# Nanobody variants against a Micromonosporaceae methyltransferase type 11

Target, methyltransferase type 11: MTTTTGYMFDNSTDEAARQLRFLGEILDSGTRRILTEIGLRPGWKVTDLGAGAGTLTSWLADQVGPGGHVTAVDLDPRYIPAGANVTVRAGDIRTMELDGSQQAVVARLVLMHLPEREQVLAQLVHALAPGGAIVVEDWDCTWRDMIRRSPSPRATQLVEQFQECLQSFGESRGADMGWAKRAQEAMLRLGLMDVESRIESRSWYGGTGICLLHRSNSIQREPQLLEAGMTHEDLAELRQVLMDPELVLSGYLMHSTVGRRPSPA

Starting nanobody, numbered sequentially: QVQLVESGGGMVQPGGSLRLSCAASGFPVGSFDMSWVRRAPGKGPEWVSTILGYNGKTNYADSVKGRFTISRDNAKNTLYLQMNSLKPEDTALYYCAAELSLFAPSHWGQGTQVTVSS

Here is the predicted structure of the unmutated complex.
Amino acid sequence: MTTTTGYMFDNSTDEAARQLRFLGEILDSGTRRILTEIGLRPGWKVTDLGAGAGTLTSWLADQVGPGGHVTAVDLDPRYIPAGANVTVRAGDIRTMELDGSQQAVVARLVLMHLPEREQVLAQLVHALAPGGAIVVEDWDCTWRDMIRRSPSPRATQLVEQFQECLQSFGESRGADMGWAKRAQEAMLRLGLMDVESRIESRSWYGGTGICLLHRSNSIQREPQLLEAGMTHEDLAELRQVLMDPELVLSGYLMHSTVGRRPSPA
Amino acid sequence: QVQLVESGGGMVQPGGSLRLSCAASGFPVGSFDMSWVRRAPGKGPEWVSTILGYNGKTNYADSVKGRFTISRDNAKNTLYLQMNSLKPEDTALYYCAAELSLFAPSHWGQGTQVTVSS
Repeated sequence: MTTTTGYMFDNSTDEAARQLRFLGEILDSGTRRILTEIGLRPGWKVTDLGAGAGTLTSWLADQVGPGGHVTAVDLDPRYIPAGANVTVRAGDIRTMELDGSQQAVVARLVLMHLPEREQVLAQLVHALAPGGAIVVEDWDCTWRDMIRRSPSPRATQLVEQFQECLQSFGESRGADMGWAKRAQEAMLRLGLMDVESRIESRSWYGGTGICLLHRSNSIQREPQLLEAGMTHEDLAELRQVLMDPELVLSGYLMHSTVGRRPSPA
Repeated sequence: QVQLVESGGGMVQPGGSLRLSCAASGFPVGSFDMSWVRRAPGKGPEWVSTILGYNGKTNYADSVKGRFTISRDNAKNTLYLQMNSLKPEDTALYYCAAELSLFAPSHWGQGTQVTVSS
């Protein structure tokens, strides 16, 4: 029995859990690579901000081992699995105090949503031990040339309309769709050293990756999309297009920006 | 844990008033966009009103402008919808929603029923 008719008023964990899983599937491999490159190893204390489904948290817990520790922070931590070396904190990072002894802090798809992003970034730097690293990963959503292949002009129109609504929606709530491009400068202004930014994206066929995330998001935000002018018929067609293997979309540009807290001389 | 619990629905005659409440827990209501959405019998969802977290700006659907007022009490962590001059067309299940992230799922309450009839 299909449950697609329960979409936007469904407090079911099924669709919410799927959306968070799609985020992990899109993003985790890149994040793991960055963390390995900064020297993640047994014994580290690491904070995972905006932990979502906790898939990165679980991987971090394995990497730091029983001698290390992971603090996972999310406003809604219900999907973060428990672990012997994991502390789960429910809370708003804007008002939360963090332990000042972290070897790494990871903030993925967090700062772009917060008008207070630079104040929060400064707070996260103070949570680092000397020589500790901060990893800020946010999507640059101002790059909109996403369609690599389209099955029809109608499919193109629906995808573009959806993206336009989503961007306008984010801007109206104080998200900064281009913040990812400025994260490196913000780290430099805070006195971080060895600051580097890496930009990644890849393409996805309909029914995979970013296309699944977009489909799930279209379900979760249906009232907002209807208010913005998409019809029920538009949304039904969009969801079919996002499952069509003739569609190829790029993901947004992920900016992974890393900086280190100076060590005393 | 994020939780939204609506209350204050009921039966009322046309021209009457109701105030809906949405008690939020697990996040500060003033920090995120909060919306009311309604679903009338046999119809799809209809956005009613939004209050933006970061600046408190309010927006309303044309069908309710001048009659409904969205507000919040950050100390009580509660969102409100004051509904005046109610019409039979306002009969619906009213939901509270929180937008926690652009790319993560929205969180919805279970709804409270409003019925406007003689």

All structures and binding outcomes here come from computer prediction, not measurement.

## 1. p.Leu102Asp and p.Pro105Leu

In the binder's CDR3, Leu102 nestles against target His113, Leu166, Phe169, Gly170 and Met177, while Pro105 meets target Ala16, Gln19, Leu20 and Gln220. The mutant is expected to reduce affinity, so the starting design stays.

No reliable binding arrangement emerges. Burying a charge in a largely hydrophobic pocket is a plausible cause, though losing the rigid proline may also matter.

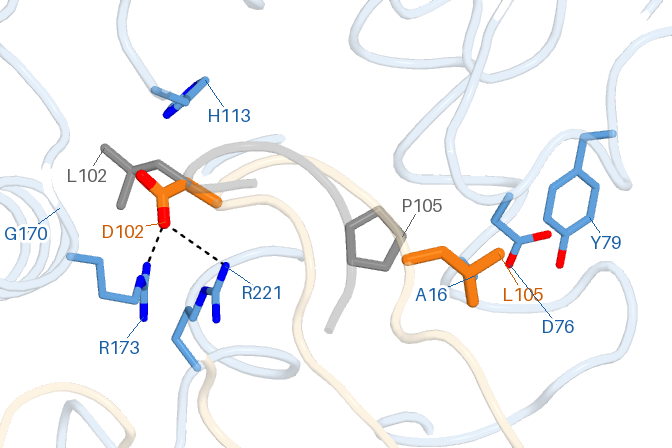
p.Leu102Asp and p.Pro105Leu (old side chains gray, new orange), with target Ala16, His113 and Gly170 in blue. Throughout, dashed lines are the polar contacts of just the one model drawn; the text follows the consensus of the predictions, so the two can differ.

## 2. p.Ser101Gly and p.Ser106Val

Both CDR3 serines hydrogen-bond to target Arg221, Ser101 through its backbone, and Ser106 also bonds to the target's Gln220 backbone. This pair is expected to enhance affinity and is carried forward.

Gly101 keeps its backbone bond. Val106 bonds through its backbone to target Gln220 and rests against that residue and Arg221. The added packing may outweigh the loss of binder Glu99's salt bridge to target Arg221, but glycine could contribute too.

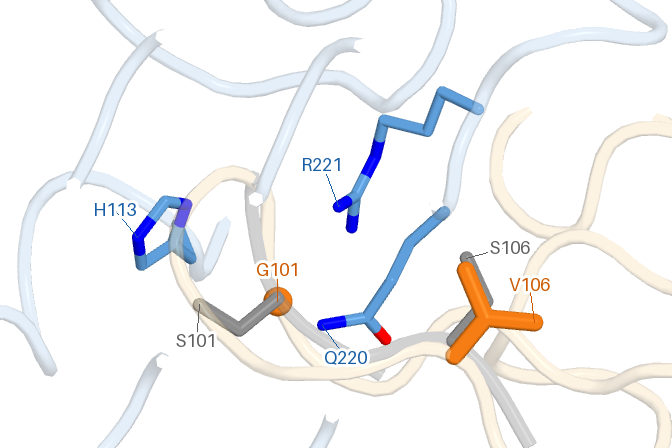
p.Ser106Val and p.Ser101Gly with target His113, Gln220 and Arg221.

## 3. p.Pro105Phe

CDR3 Pro105 lies against the target's helical Ala16 and Leu20. Phenylalanine is expected to reduce affinity relative to the best design so far, so proline stays.

Phe105 retains target Ala16 and gains a backbone bond to Gln19, but loses Leu20. Proline probably fits this surface better and helps hold the loop's shape.

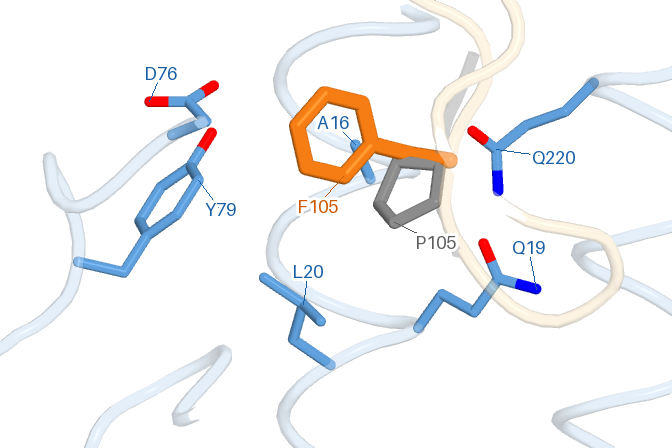
p.Pro105Phe with target Ala16, Gln19 and Leu20.

## 4. p.Phe32Val, p.Phe103Leu and p.Ala104Phe

CDR1 Phe32 touches target Leu75. In CDR3, Phe103 sits among target Met112, Trp139, Cys141 and Tyr252, and Ala104's backbone bonds to target Arg221. Reduced affinity is expected, and the mutant is dropped.

Val32 only grazes target Leu75, and Leu103 loses target Met112 and Cys141. Phe104 reaches target Leu20, Leu23 and Leu109, apparently without compensating for the two lost rings.

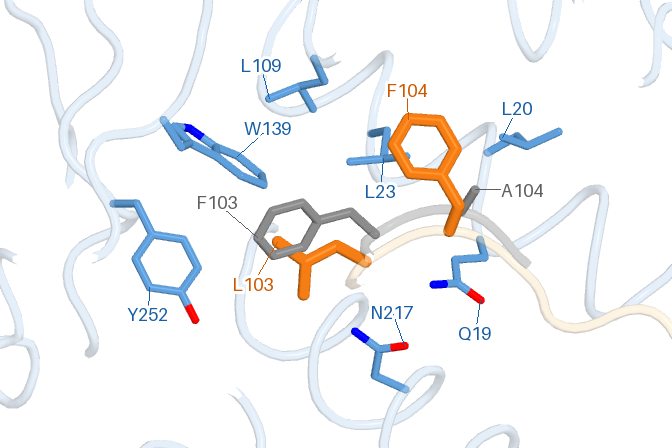
p.Phe103Leu and p.Ala104Phe with target Leu20, Leu23, Trp139 and Tyr252.

## 5. p.Phe32Tyr, p.Leu52Tyr and p.Val106Tyr

Binder Phe32 contacts target Leu75, CDR2 Leu52 brushes target Ser172, and Val106 leans on target Gln220 and Arg221. Together the tyrosines are expected to reduce affinity, and none is kept.

Tyr32 adds hydrogen bonds to target Asp92 and Arg94, Tyr106 bonds to target Gln224, and Tyr52 remains peripheral. These gains do not explain the decline.

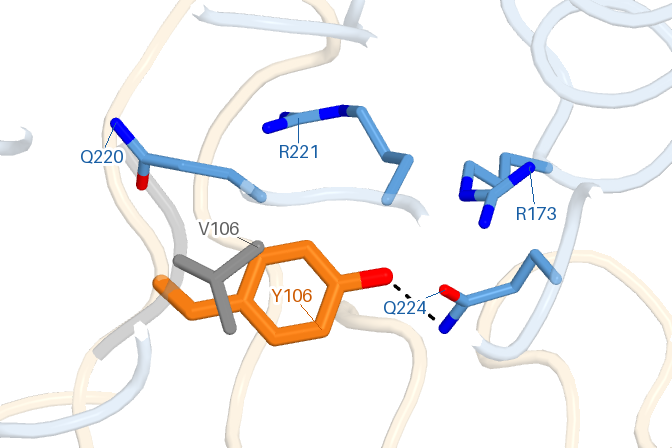
p.Val106Tyr with target Gln220, Arg221 and Gln224.

## 6. p.Phe27Ile

CDR1 Phe27 makes only glancing contact with target Leu75. Affinity is expected to stay about the same, so the best design so far stands.

Ile27 is equally marginal, suggesting that this position contributes little directly.

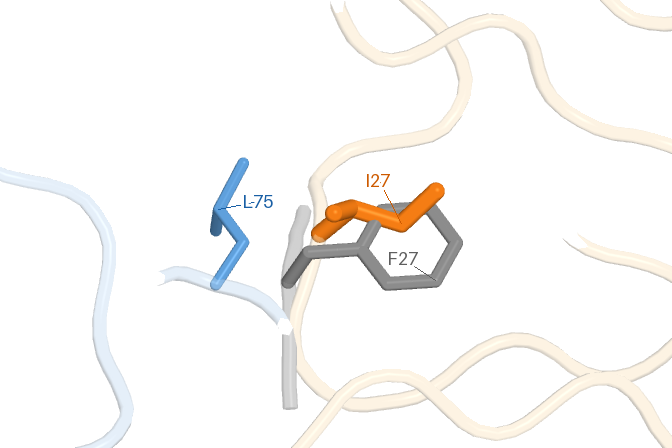
p.Phe27Ile with target Leu75.

## 7. p.Phe27Leu, p.Ser31Tyr and p.Gly101Lys

CDR1 Phe27 and Ser31 skim target Leu75 and Arg94 respectively, while Gly101's backbone bonds to target Arg221. The combination is expected to reduce affinity and is set aside.

Leu27 has no lasting contact, and Tyr31 lies against target Asp92 and Arg94. Lys101 reaches target His113 and the Leu109 backbone. Burying its charge may be costly, but that effect is not isolated.

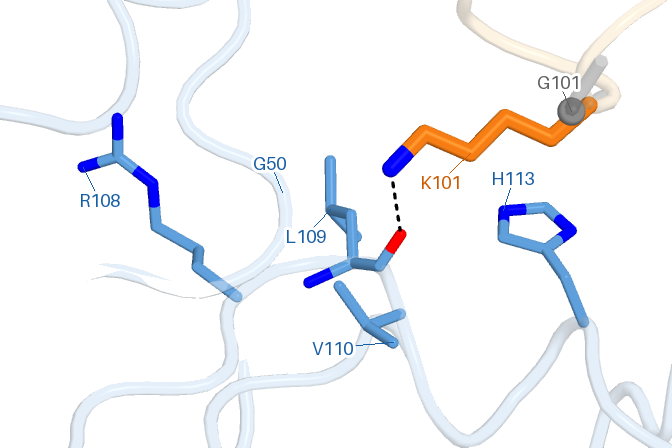
p.Gly101Lys with target Leu109 and His113.

## 8. p.Gly30Ile, p.Glu99Asp and p.Leu100His

CDR1 Gly30 has no stable partner. In CDR3, Glu99 forms a salt bridge with target Arg173 and a hydrogen bond with Gln224, and Leu100 touches target Leu75. Expected to enhance affinity, this mutant becomes the best design so far.

Asp99 pairs with both target Arg173 and Arg221 but gives up Gln224. His100 keeps the Leu75 contact, and Ile30 remains unengaged. The extra charge pairing may help, although no single substitution can be credited.

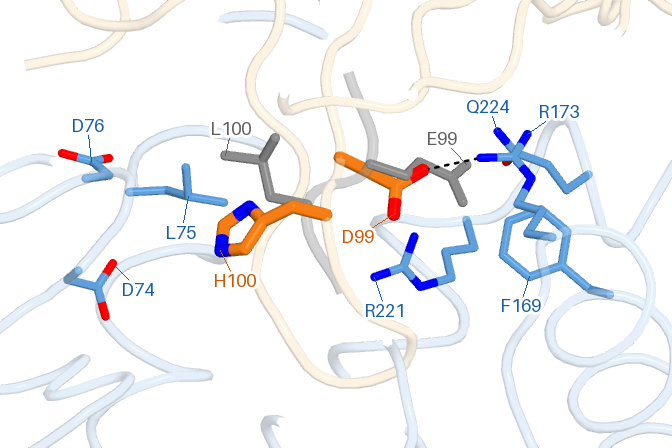
p.Glu99Asp and p.Leu100His with target Leu75, Arg173, Arg221 and Gln224.

## 9. p.Asp99Glu

Binder Asp99 bridges target Arg173 and Arg221. Returning it to glutamate is expected to enhance affinity, and the change is kept.

Glu99 holds both arginines and regains the bond to target Gln224, probably through its longer reach. This suggests that the previous mutant improved despite its aspartate.

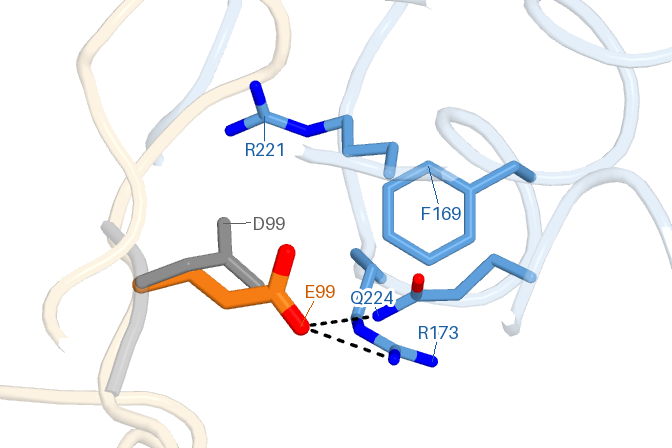
p.Asp99Glu with target Arg173, Arg221 and Gln224.

## 10. p.Gly53Ser, p.His100Leu and p.Ala104Gly

CDR2 Gly53 lacks a steady contact, His100 touches target Leu75, and Ala104's backbone bonds to target Arg221. Enhanced affinity is expected, and all three substitutions carry forward.

Ser53 hydrogen-bonds to target Arg94, Leu100 makes only faint contacts, and Gly104 preserves the backbone bond. The new polar contact may help, as may glycine's conformational freedom.

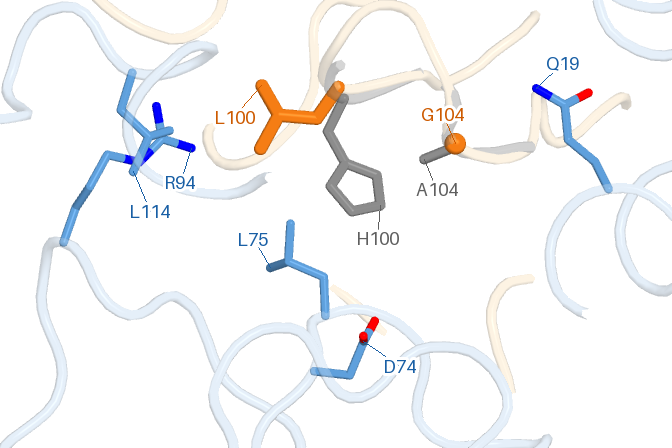
p.Ala104Gly and p.His100Leu with target Gln19, Leu75, Arg94 and Leu114.

## 11. p.His107Lys

CDR3 His107 rests against Asp76 in a target loop. Lysine is expected to reduce affinity sharply, so histidine stays.

Lys107 puts a positive charge near target Arg78, which also loses its contacts with binder Gln1 and Val2. Repulsion is the likely cause, despite the nearby aspartate.

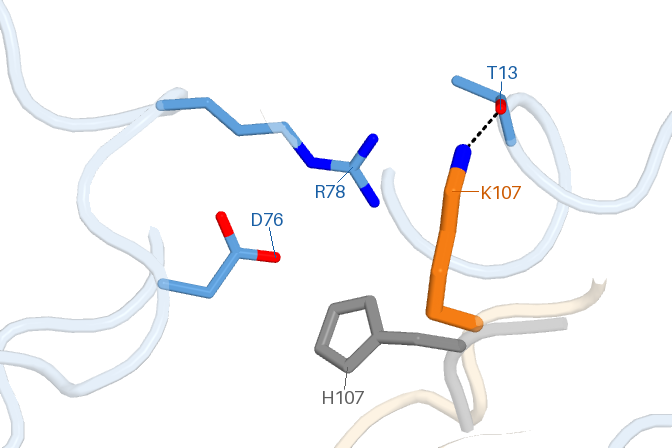
p.His107Lys with target Asp76 and Arg78.

## 12. p.Ile30Tyr and p.Tyr54Glu

Binder Ile30 grazes target Arg94, while CDR2 Tyr54 covers target Pro115 and Gly174. A large reduction in affinity is expected, and neither substitution is kept.

Tyr30 remains marginal. Glu54 sits against the similarly charged target Glu116, and binder Asp33 loses its salt bridge to target Arg173. Repulsion and lost aromatic packing probably combine.

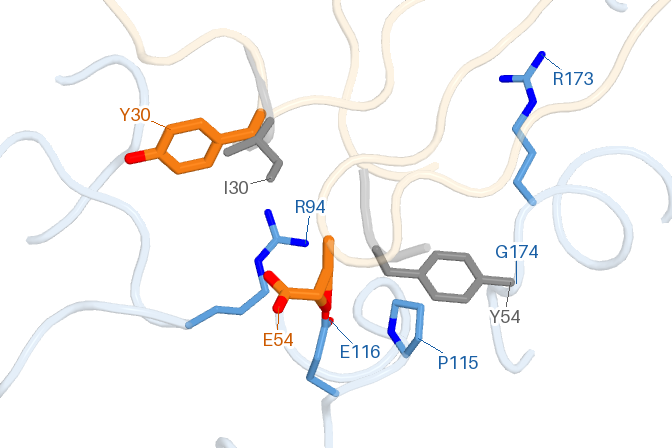
p.Tyr54Glu and p.Ile30Tyr with target Arg94, Pro115 and Glu116.

## 13. p.Ser31Asn, p.Tyr54Asn and p.Gly104Ala

Binder Ser31 now touches target Leu75 and hydrogen-bonds to Asp92 and, through its backbone, Arg94. Tyr54 covers target Pro115 and Gly174, and Gly104 bonds to target Arg221. This mutant is expected to reduce affinity greatly and is discarded.

Asn31 loses its position's hydrogen bonds, Asn54 trades ring packing for a bond to the target's Ser172 backbone, and Ala104 keeps its backbone bond. The losses at binder positions 31 and 54 seem the likeliest causes.

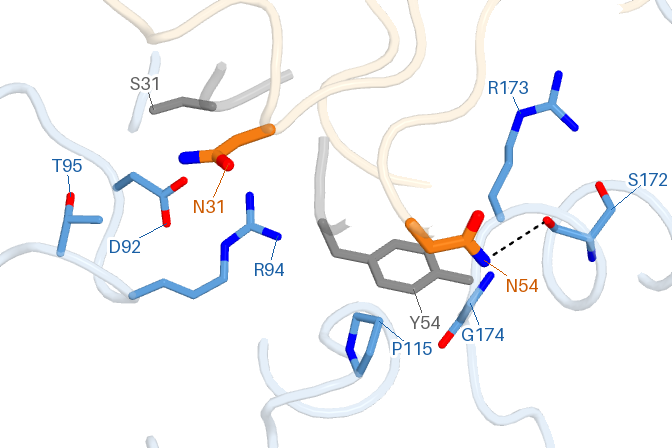
p.Tyr54Asn and p.Ser31Asn with target Asp92, Arg94, Pro115 and Ser172.

## 14. p.Ser31Asn and p.Ser53Gly

Both binder serines hydrogen-bond to target Arg94, and Ser31 also to target Asp92. Replacing them is expected to reduce affinity substantially, so both stay.

Asn31 touches target Leu75 and Asp92 without hydrogen bonding, and Gly53 disengages. With binder Tyr54 intact this time, the result suggests that the serine network matters in its own right.

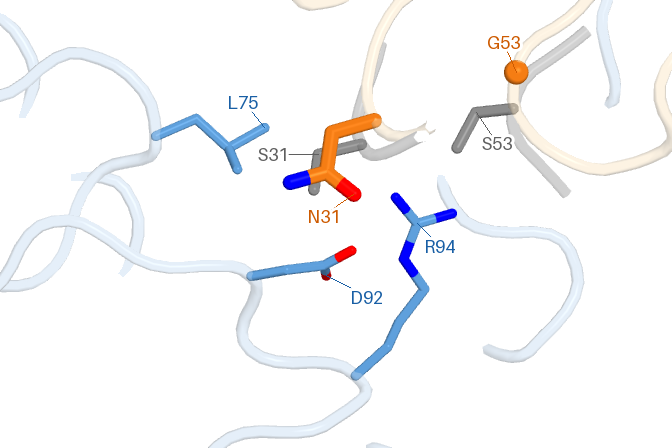
p.Ser31Asn and p.Ser53Gly with target Leu75, Asp92 and Arg94.

## 15. p.Ser31Thr, p.Phe103Leu and p.Pro105Ser

Binder Ser31 bonds to target Asp92 and Arg94, Phe103 fills the pocket around target Trp139, and Pro105 meets target Ala16 and Leu20. The mutant is expected to reduce affinity severely and is not kept.

Its placement is too uncertain to read contacts from. A less filled pocket, a looser loop and disturbed hydrogen bonds are all possible.

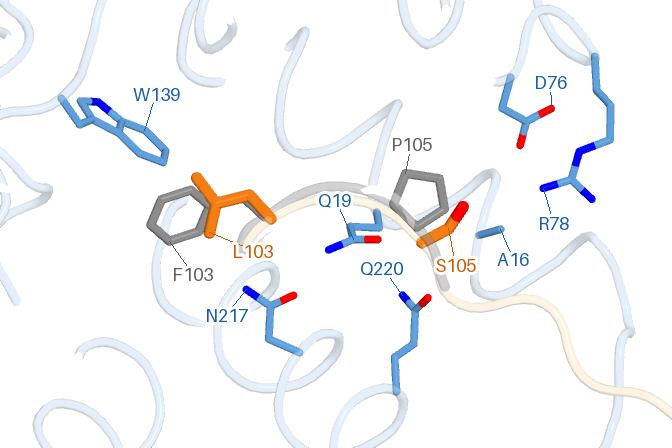
p.Phe103Leu and p.Pro105Ser with target Ala16, Gln19 and Trp139.

## What the predictions favor

The best design overall is mutant 10, expected to enhance affinity greatly over the start. It carries p.Gly30Ile, p.Gly53Ser, p.Ser101Gly, p.Ala104Gly and p.Ser106Val.

Final sequence: QVQLVESGGGMVQPGGSLRLSCAASGFPVISFDMSWVRRAPGKGPEWVSTILSYNGKTNYADSVKGRFTISRDNAKNTLYLQMNSLKPEDTALYYCAAELGLFGPVHWGQGTQVTVSS

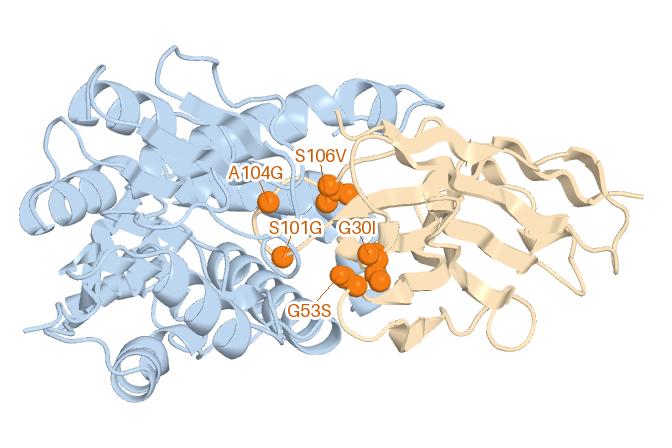
The final complex, with target pale blue, binder pale orange and side chains differing from the start as orange spheres.

The predictions favor a hydrophobic CDR3 core: Leu102 against target Leu166, Phe169 and Met177, aromatic Phe103 by target Trp139 and Tyr252, and Pro105 on target Ala16 and Leu20. Around it they favor glycines at 101 and 104 and a compact valine at 106, though these were only changed in combinations. At 99, glutamate is preferred to aspartate, reaching target Arg173, Arg221 and Gln224.

Outside CDR3, the favored binder has small hydrogen-bonding serines at 31 and 53 facing the target's Asp92 and Arg94 loop, Phe32 on target Leu75, and aromatic Tyr54 over target Pro115.

The predictions argue against positive charge at binder 107 and, less directly, against charges at 54, 101 and 102 or a smaller side chain at 103. Extra contacts alone are no guarantee, since several bulkier mutants gain them and still lose predicted affinity.